Side-chain replacements in a minibinder against a Gilvibacter hotdog domain

The target is the acyl-ACP thioesterase N-terminal hotdog domain-containing protein from Gilvibacter.

Target sequence: MKPQVFEFTVTVASEHIDAQNHVNNLVYLEWCLEAAEKHWSRNATNQLLNEYVWFVLKHEIQYKAQAVLGDQLCLKTWVSSNAGVRSERQYEIYNQNSGKLLVQAKTLWCLLRADSKKPTAIPEEICNLFVDE

Starting binder: SNNLPPNQHAYLATVRVSRDELAGSDNYDEYIVLQAVDKSITVDRQISLLRDFFQEEYGPDYTIDVEVERLD

This is the structural model for those sequences.
């Protein structure tokens, strides 16, 4: 069993750029969260989407290189571990043309019951959504 | 910010962690947590989830202060 890699692409637009003409650091993290949401919503059944919600506990992010207006970026994300109520997701963001690694990140997620909003142990069914044979 | 799912709000959470004897001082660890949070989760619940996690990670001799700012 290996982690399922989800790929998400973005084009850098003027709204992403800070005063130094580079992508704002928080924008990279916004893209990471968007990719995680897309990966979950693509794989989860409607029942799972109704029964559970994810809650971010913390991030770790390293900015290795910068992106500029018009760059095309490839974000790769996967679940690296599940333990109890917590799931660790990792991200890598590349410049699509040069192949240069721009960002490495991790988020720690907590699974909540949608009805009680309380942390709950991650069911094997959910763990299996994020692995390949 | 980017496109949020319509059932979520964006927040910037600031978590400050200090030993109990230093609470309220400038001597703390600080975490900035960007969140997209389901609209059904109240702000009080959001704060308690973060506080409980950091309290568990640091142990009982630490004070956890959580502030949240809605971005959308």
């Amino acid at each position: 069993m290996k982690p399922q890699v989800f790929e998400f692409t973005v084009t850098v637009a003027s709204e992403h750029i800070d005063a130094q003409n580079h992508v704002n650091n928080l924008v990279y993290l916004e893209w990471c969260l968007e990719a995680a949401e897309k990966h979950w919503s693509r794989n989860a059944t409607n029942q799972l989407l109704n029964e559970y919600v994810w809650f971010v506990l913390k991030h770790e992010i390293q900015y290795k290189a910068q992106a500029v207006l018009g760059d095309q970026l490839c974000l790769k994300t996967w679940v690296s571990s599940n333990a109890g109520v917590r799931s660790e997701r990792q991200y890598e963001i590349y410049n699509q043309n040069s192949g240069k690694l721009l960002v490495q990140a991790k988020t720690l997620w907590c699974l909540l019951r949608a009805d009680s909003k309380k942390p709950t142990a991650i069911p094997e069914e959910i763990c299996n959504l994020f692995v390949d044979e | 910010s980017n496109n949020l799912p319509p059932n979520q709000h964006a927040y910037l959470a600031t978590v400050r962690v200090s030993r109990d004897e230093l609470a309220g001082s400038d001597n703390y660890d600080e975490y900035i947590v960007l969140q997209a949070v389901d609209k059904s989760i109240t702000v009080d619940r959001q704060i308690s989830l973060l506080r409980d996690f950091f309290q568990e990670e640091y142990g009982p001799d630490y004070t956890i202060d959580v502030e949240v700012e809605r971005l959308d």

All structures and effects described here are model predictions, unchecked by experiment.

1. The first mutant changes binder Leu34 to Glu. This second-strand leucine rests against target Leu29, Glu30 and Leu33, with a backbone hydrogen bond to His59. The modelled interaction gets much weaker. Glutamate keeps that bond and the Leu29 contact but sits near target Glu30, suggesting charge repulsion and lost hydrophobic packing in this setting.

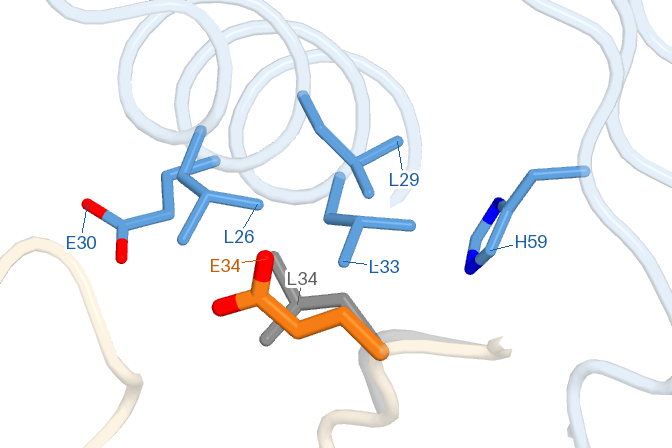
Binder Leu34 (old side chain, gray) to Glu (new, orange), with target Leu29, Glu30, Leu33 and His59 in blue. Dashes in these pictures mark polar contacts in a single prediction; some don't hold up in repeat predictions, and the text doesn't count them.

2. Binder Phe54, in the first helix and only grazing target Leu57 and Lys58, changes to Trp. This is predicted to improve binding, and the mutant becomes the incumbent, the basis for subsequent replacements. Tryptophan lies against Lys58 and hydrogen-bonds to the Leu57 backbone, plausibly benefiting from its larger ring and NH donor.

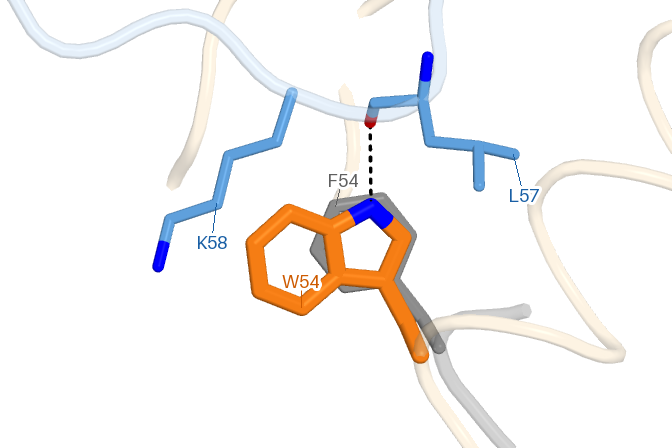
Phe54 to Trp, beside target Leu57 and Lys58.

3. Binder Pro5 to Glu, Leu34 to Glu and Phe53 to Tyr come together. Pro5 touches target Glu37, Leu34 the leucines around target Glu30, and Phe53 target Leu57, Arg86 and Leu108. Predicted binding is about unchanged, and the incumbent stays. Tyrosine keeps the ring's contacts, but both glutamates lose packing and binder Glu57 loses its salt bridge to Arg86. The contacts do not explain why Glu34 is tolerated here.

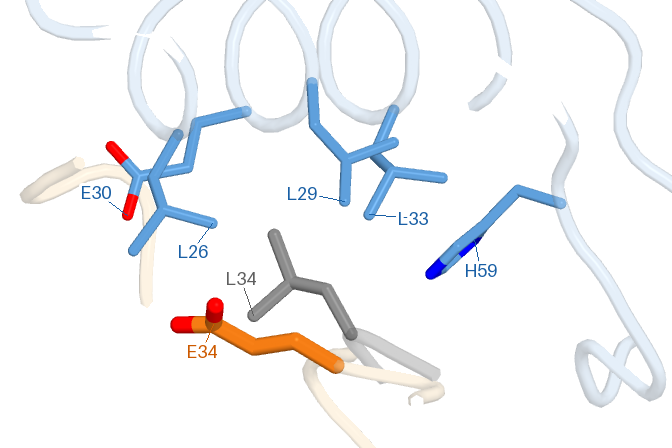
Leu34 to Glu, among target Leu26, Leu29, Glu30 and Leu33.

4. The binder's first helix takes Leu49 to Phe, Leu50 to Asp and Phe53 to Tyr. The original residues cover a surface including target Phe55, Leu57, Leu108, Leu112 and Pro119. The combination is computed to be strongly unfavorable. No reliable bound arrangement emerges; burying aspartate or crowding by phenylalanine could be responsible.

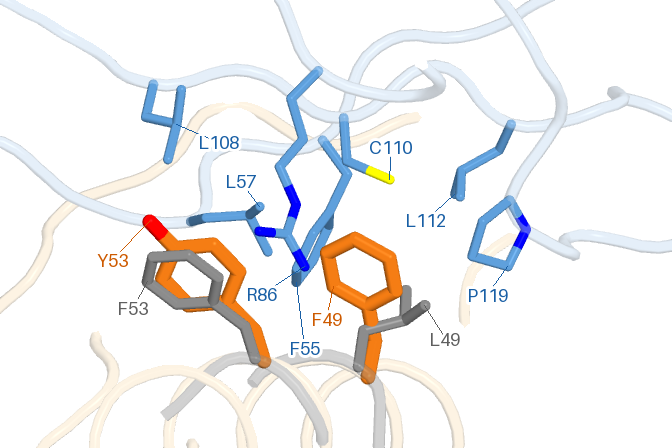
Phe53 to Tyr and Leu49 to Phe, overlaid on the incumbent's pose near target Phe55, Leu57, Leu108 and Leu112.

5. Binder Asn2 to Ser accompanies Val37 to Ile. Asn2 has no stable partner, while Val37, on the second strand, touches target Phe55. The pair is expected to help and is carried forward. Ser2 remains free, whereas isoleucine also reaches target Val53. Wider hydrophobic coverage is the likely reason, although neither replacement is tested alone.

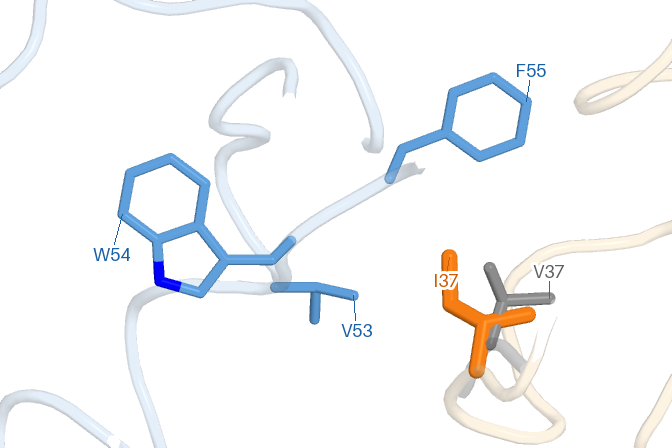
Val37 to Ile, with target Val53, Trp54 and Phe55.

6. This mutant combines binder Ser1 to Arg, Leu50 to Tyr and Trp54 to Tyr. Ser1 brushes target Glu15, Leu50 contacts target Phe55 and Leu57, and Trp54 meets target Leu57 and Lys58. The modelled interaction holds level, leaving the incumbent in place. Arg1 finds no partner, Tyr50 keeps leucine's contacts, and Tyr54 retains the bond to the Leu57 backbone. Both helix positions appear to accommodate tyrosine.

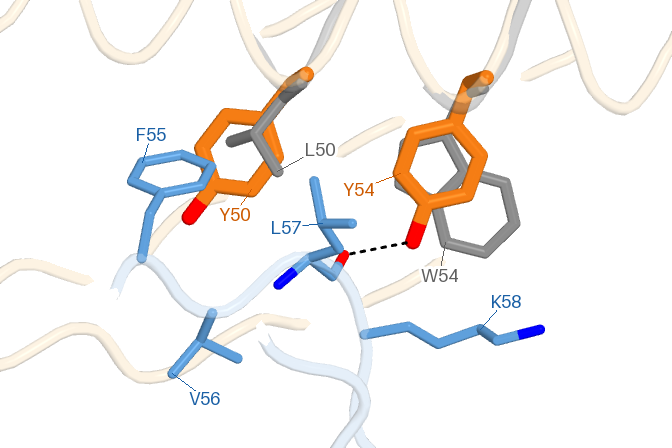
Leu50 to Tyr and Trp54 to Tyr, along target Phe55 through Lys58.

7. The binder replacements are Val33 to Ile, Ile37 to Ala and Gln46 to Met. Val33 touches target Val56, Leu57 and His59; the others share target Phe55, with Ile37 also reaching Val53. The set is predicted to impair binding. Ile33 loses Leu57, Met46 keeps Phe55, and Ala37 has no steady contact, probably being too short to cover that hydrophobic patch.

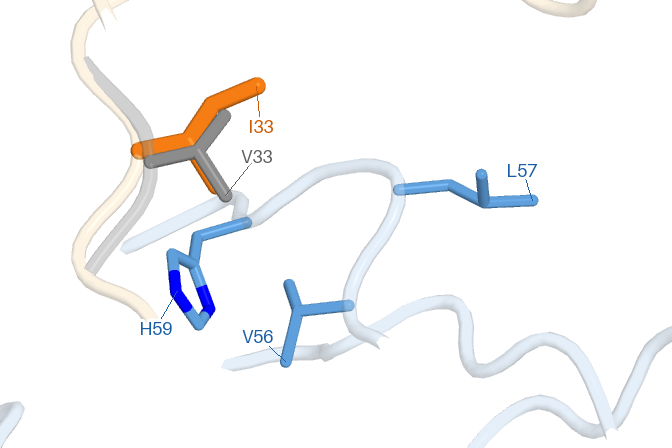
Val33 to Ile, near target Val56, Leu57 and His59.

8. In the binder's loops, Ser25 changes to Thr and Ile41 to Val. Only Ile41 contacts the target, at Lys117. The computed effect is neutral, and neither is kept. Valine still reaches Lys117, while binder Ser40 gains a hydrogen bond to it and binder Trp54 loses its bond to target Leu57, changes that may cancel.

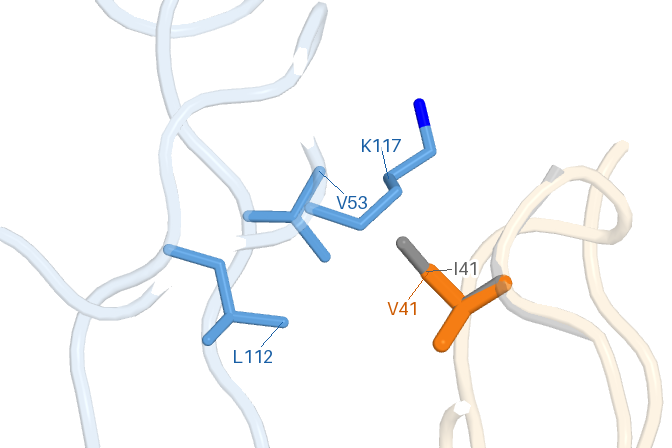
Ile41 to Val, with target Val53, Leu112 and Lys117.

9. Ala10 to Leu, Ser18 to Tyr and Val68 to Ile alter binder strand positions that lack steady target contacts. The combination is computed to be favorable and becomes the incumbent. Leu10 only skims target Glu30, the other two remain out of contact, and binder Leu34 picks up target Leu26. These contacts explain little; an indirect effect through the binder's fold is possible.

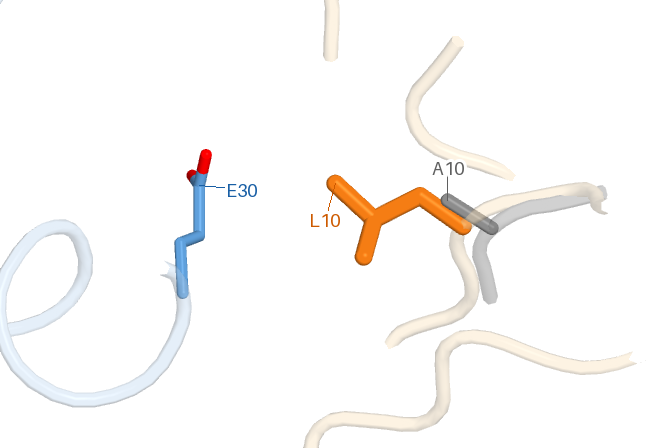
Ala10 to Leu, beside target Glu30.

10. Binder Arg45 changes to Leu in the first helix. The arginine lies along target Lys117 and Lys118 and hydrogen-bonds to the Lys117 backbone. Predicted binding hardly moves, so arginine stays. Leucine keeps only the packing against Lys117, suggesting that neither the positive charge nor the hydrogen bond is essential.

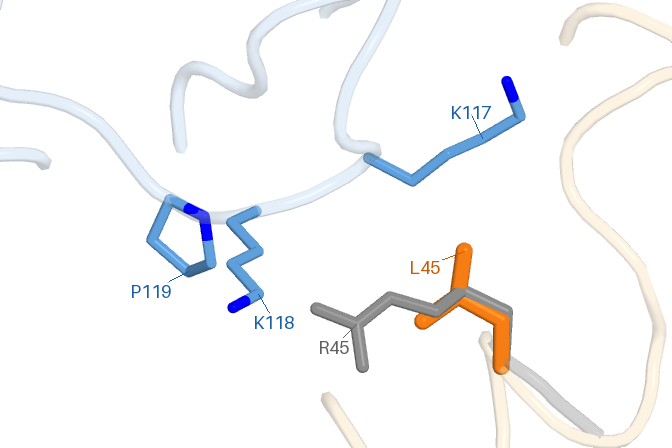
Arg45 to Leu, with target Lys117, Lys118 and Pro119.

11. Binder Phe53 to Tyr is paired with Glu56 to Tyr. Phe53 sits against target Leu57, Arg86 and Leu108, and Glu56 forms a salt bridge with Arg86. The modelled interaction gets far weaker. Tyr53 keeps its neighbors and adds a hydrogen bond to target Lys58, but Tyr56 disengages. The lost charge pair is a plausible cause, though it is not isolated.

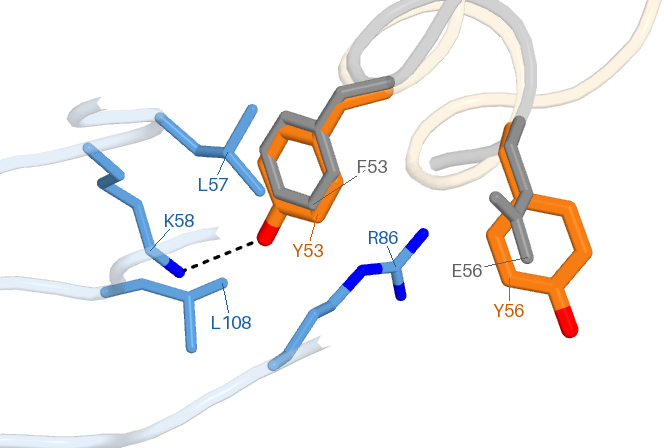
Phe53 to Tyr and Glu56 to Tyr, near target Leu57, Lys58, Arg86 and Leu108.

12. Binder Leu10, lightly touching target Glu30, changes to Asn, and binder Arg45, against target Lys117 and Lys118, to Asp. Together they are expected to hurt. Asn10 loses contact and Asp45 retains only Lys117 packing. Leucine manages with that same contact, so aspartate's short, charged side chain or the change at position 10 may be responsible.

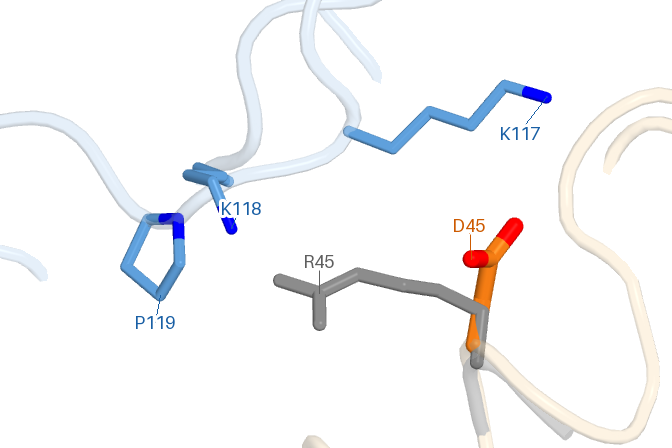
Arg45 to Asp, beside target Lys117, Lys118 and Pro119.

13. Ile41 to Leu and Arg45 to Gln replace binder residues that both contact target Lys117. The result is computed to be unfavorable. Leu41 additionally reaches target Phe55 and Leu112, while Gln45 loses target Lys118 and the backbone bond. The same losses are tolerated in mutant 10, so the contacts leave this outcome unexplained.

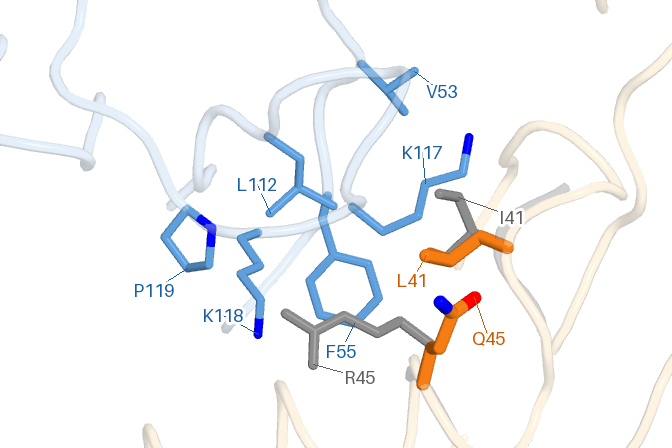
Ile41 to Leu and Arg45 to Gln, with target Phe55, Leu112, Lys117 and Lys118.

14. Binder Gln35 changes to Glu and Glu56 to Asp. Gln35 touches target Phe55 and Val56, bonding to the latter's backbone, and Glu56 pairs with target Arg86. The modelled interaction gets weaker. Glu35 preserves glutamine's contacts, but Asp56 loses the salt bridge, apparently lacking the reach. The new charge at position 35 may also contribute.

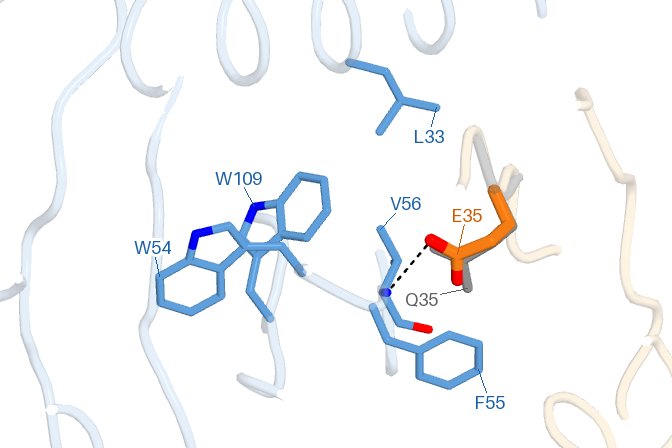
Gln35 to Glu, near target Leu33, Phe55, Val56 and Trp109.

15. The binder receives Leu10 to Lys, Val33 to Ile and Trp54 to Phe. The old residues meet, respectively, target Glu30; Val56, Leu57 and His59; and Leu57 and Lys58. No appreciable change is predicted, and the incumbent remains. Phe54 gives up the backbone bond, and Ile33 trades Leu57 for Lys58. New salt bridges from binder Lys10 and Glu57 to target Glu30 and Arg86 may compensate.

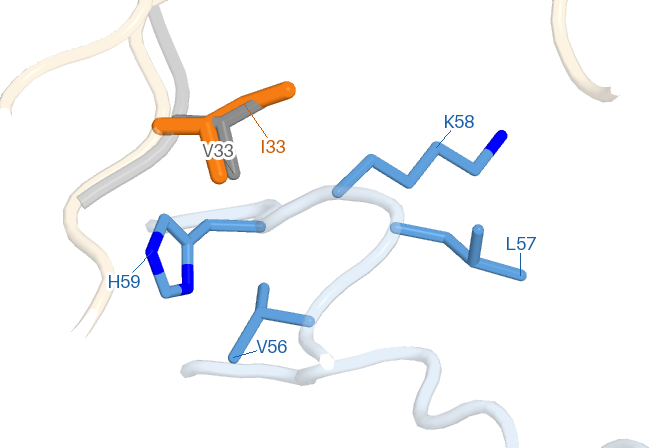
Val33 to Ile, along target Val56 through His59.

16. Binder Asn3 to Asp, Pro5 to Ile and Arg45 to Glu are combined. Asn3 hydrogen-bonds to target Glu34, Pro5 touches target Glu37, and Arg45 meets target Lys117 and Lys118. This is predicted to impair binding. Ile5 keeps its contact and Glu45 forms a salt bridge with Lys117, but Asp3 leaves Glu34, possibly repelled by the like charge.

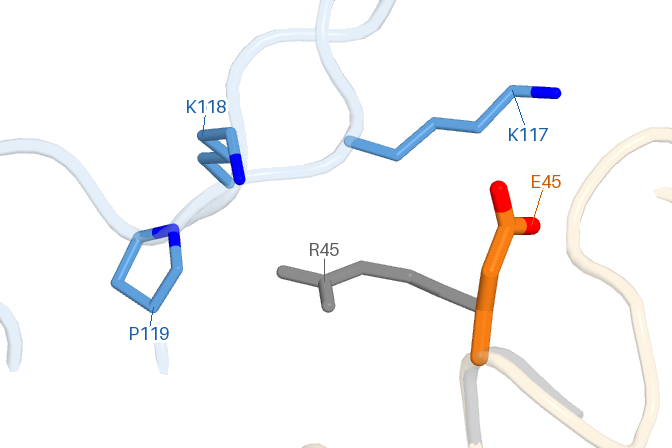
Arg45 to Glu, near target Lys117, Lys118 and Pro119.

17. The binder takes Leu10 to Asn, Ile32 to Tyr and Gln46 to Trp. The first two positions graze target Glu30 and His59, and Gln46 rests on target Phe55. The set is expected to hurt considerably. Trp46 keeps Phe55 and bonds to the target Val56 backbone, yet binder Pro5, Ile37 and Ile41 each lose packing. The bulky ring may shift the binder's seating.

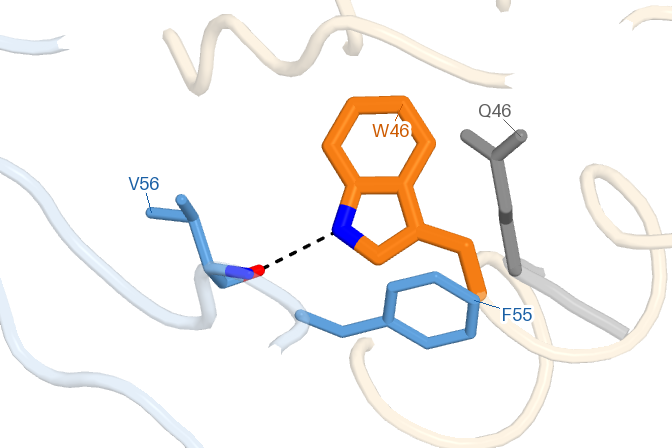
Gln46 to Trp, with target Phe55 and Val56.

18. Binder Ile41, next to target Lys117, changes to Leu, and binder Phe53, against target Leu57, Arg86 and Leu108, to Tyr. The pair is computed to be unfavorable. Tyr53 keeps those contacts and Leu41 adds target Phe55 and Leu112, while binder Arg45 loses target Lys118. Together with mutant 13, this suggests that Leu41 disturbs the local fit.

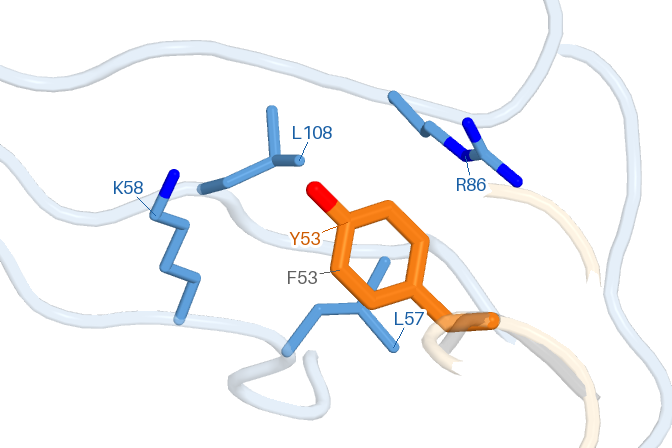
Phe53 to Tyr, among target Leu57, Lys58, Arg86 and Leu108.

The best design is mutant 9, carrying Asn2 to Ser, Ala10 to Leu, Ser18 to Tyr, Val37 to Ile, Phe54 to Trp and Val68 to Ile. Its interface is confidently modelled, and its predicted binding is far better than that of the starting binder.

Final binder: SSNLPPNQHLYLATVRVYRDELAGSDNYDEYIVLQAIDKSITVDRQISLLRDFWQEEYGPDYTIDVEIERLD

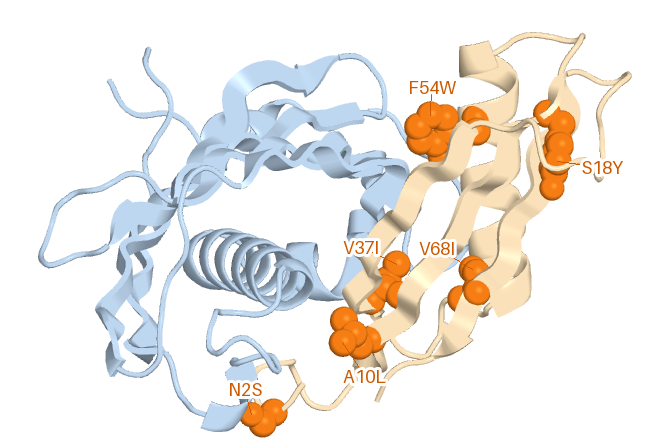
The final complex, with the target pale blue, the binder pale orange and side chains differing from the start as orange spheres.

The predictions favor a binder whose second strand and first helix cover the target strand from Val53 to His59. On the binder strand, they favor Leu34 against the neighboring target helix, Gln35 bonding to the target backbone, and a hydrophobe of isoleucine's size at 37. In the binder helix, Leu49, Leu50 and Phe53 supply hydrophobic coverage, an aromatic hydrogen-bond donor suits 54, and Glu56 has the length to reach target Arg86. Binder position 45 accepts arginine or leucine.

The predictions generally disfavor acidic residues at binder positions 3, 34, 35, 45 and 50, alanine at 37, leucine at 41, tryptophan at 46 and loss of the salt bridge at 56. Most of this evidence comes from combined replacements, so individual attributions remain tentative.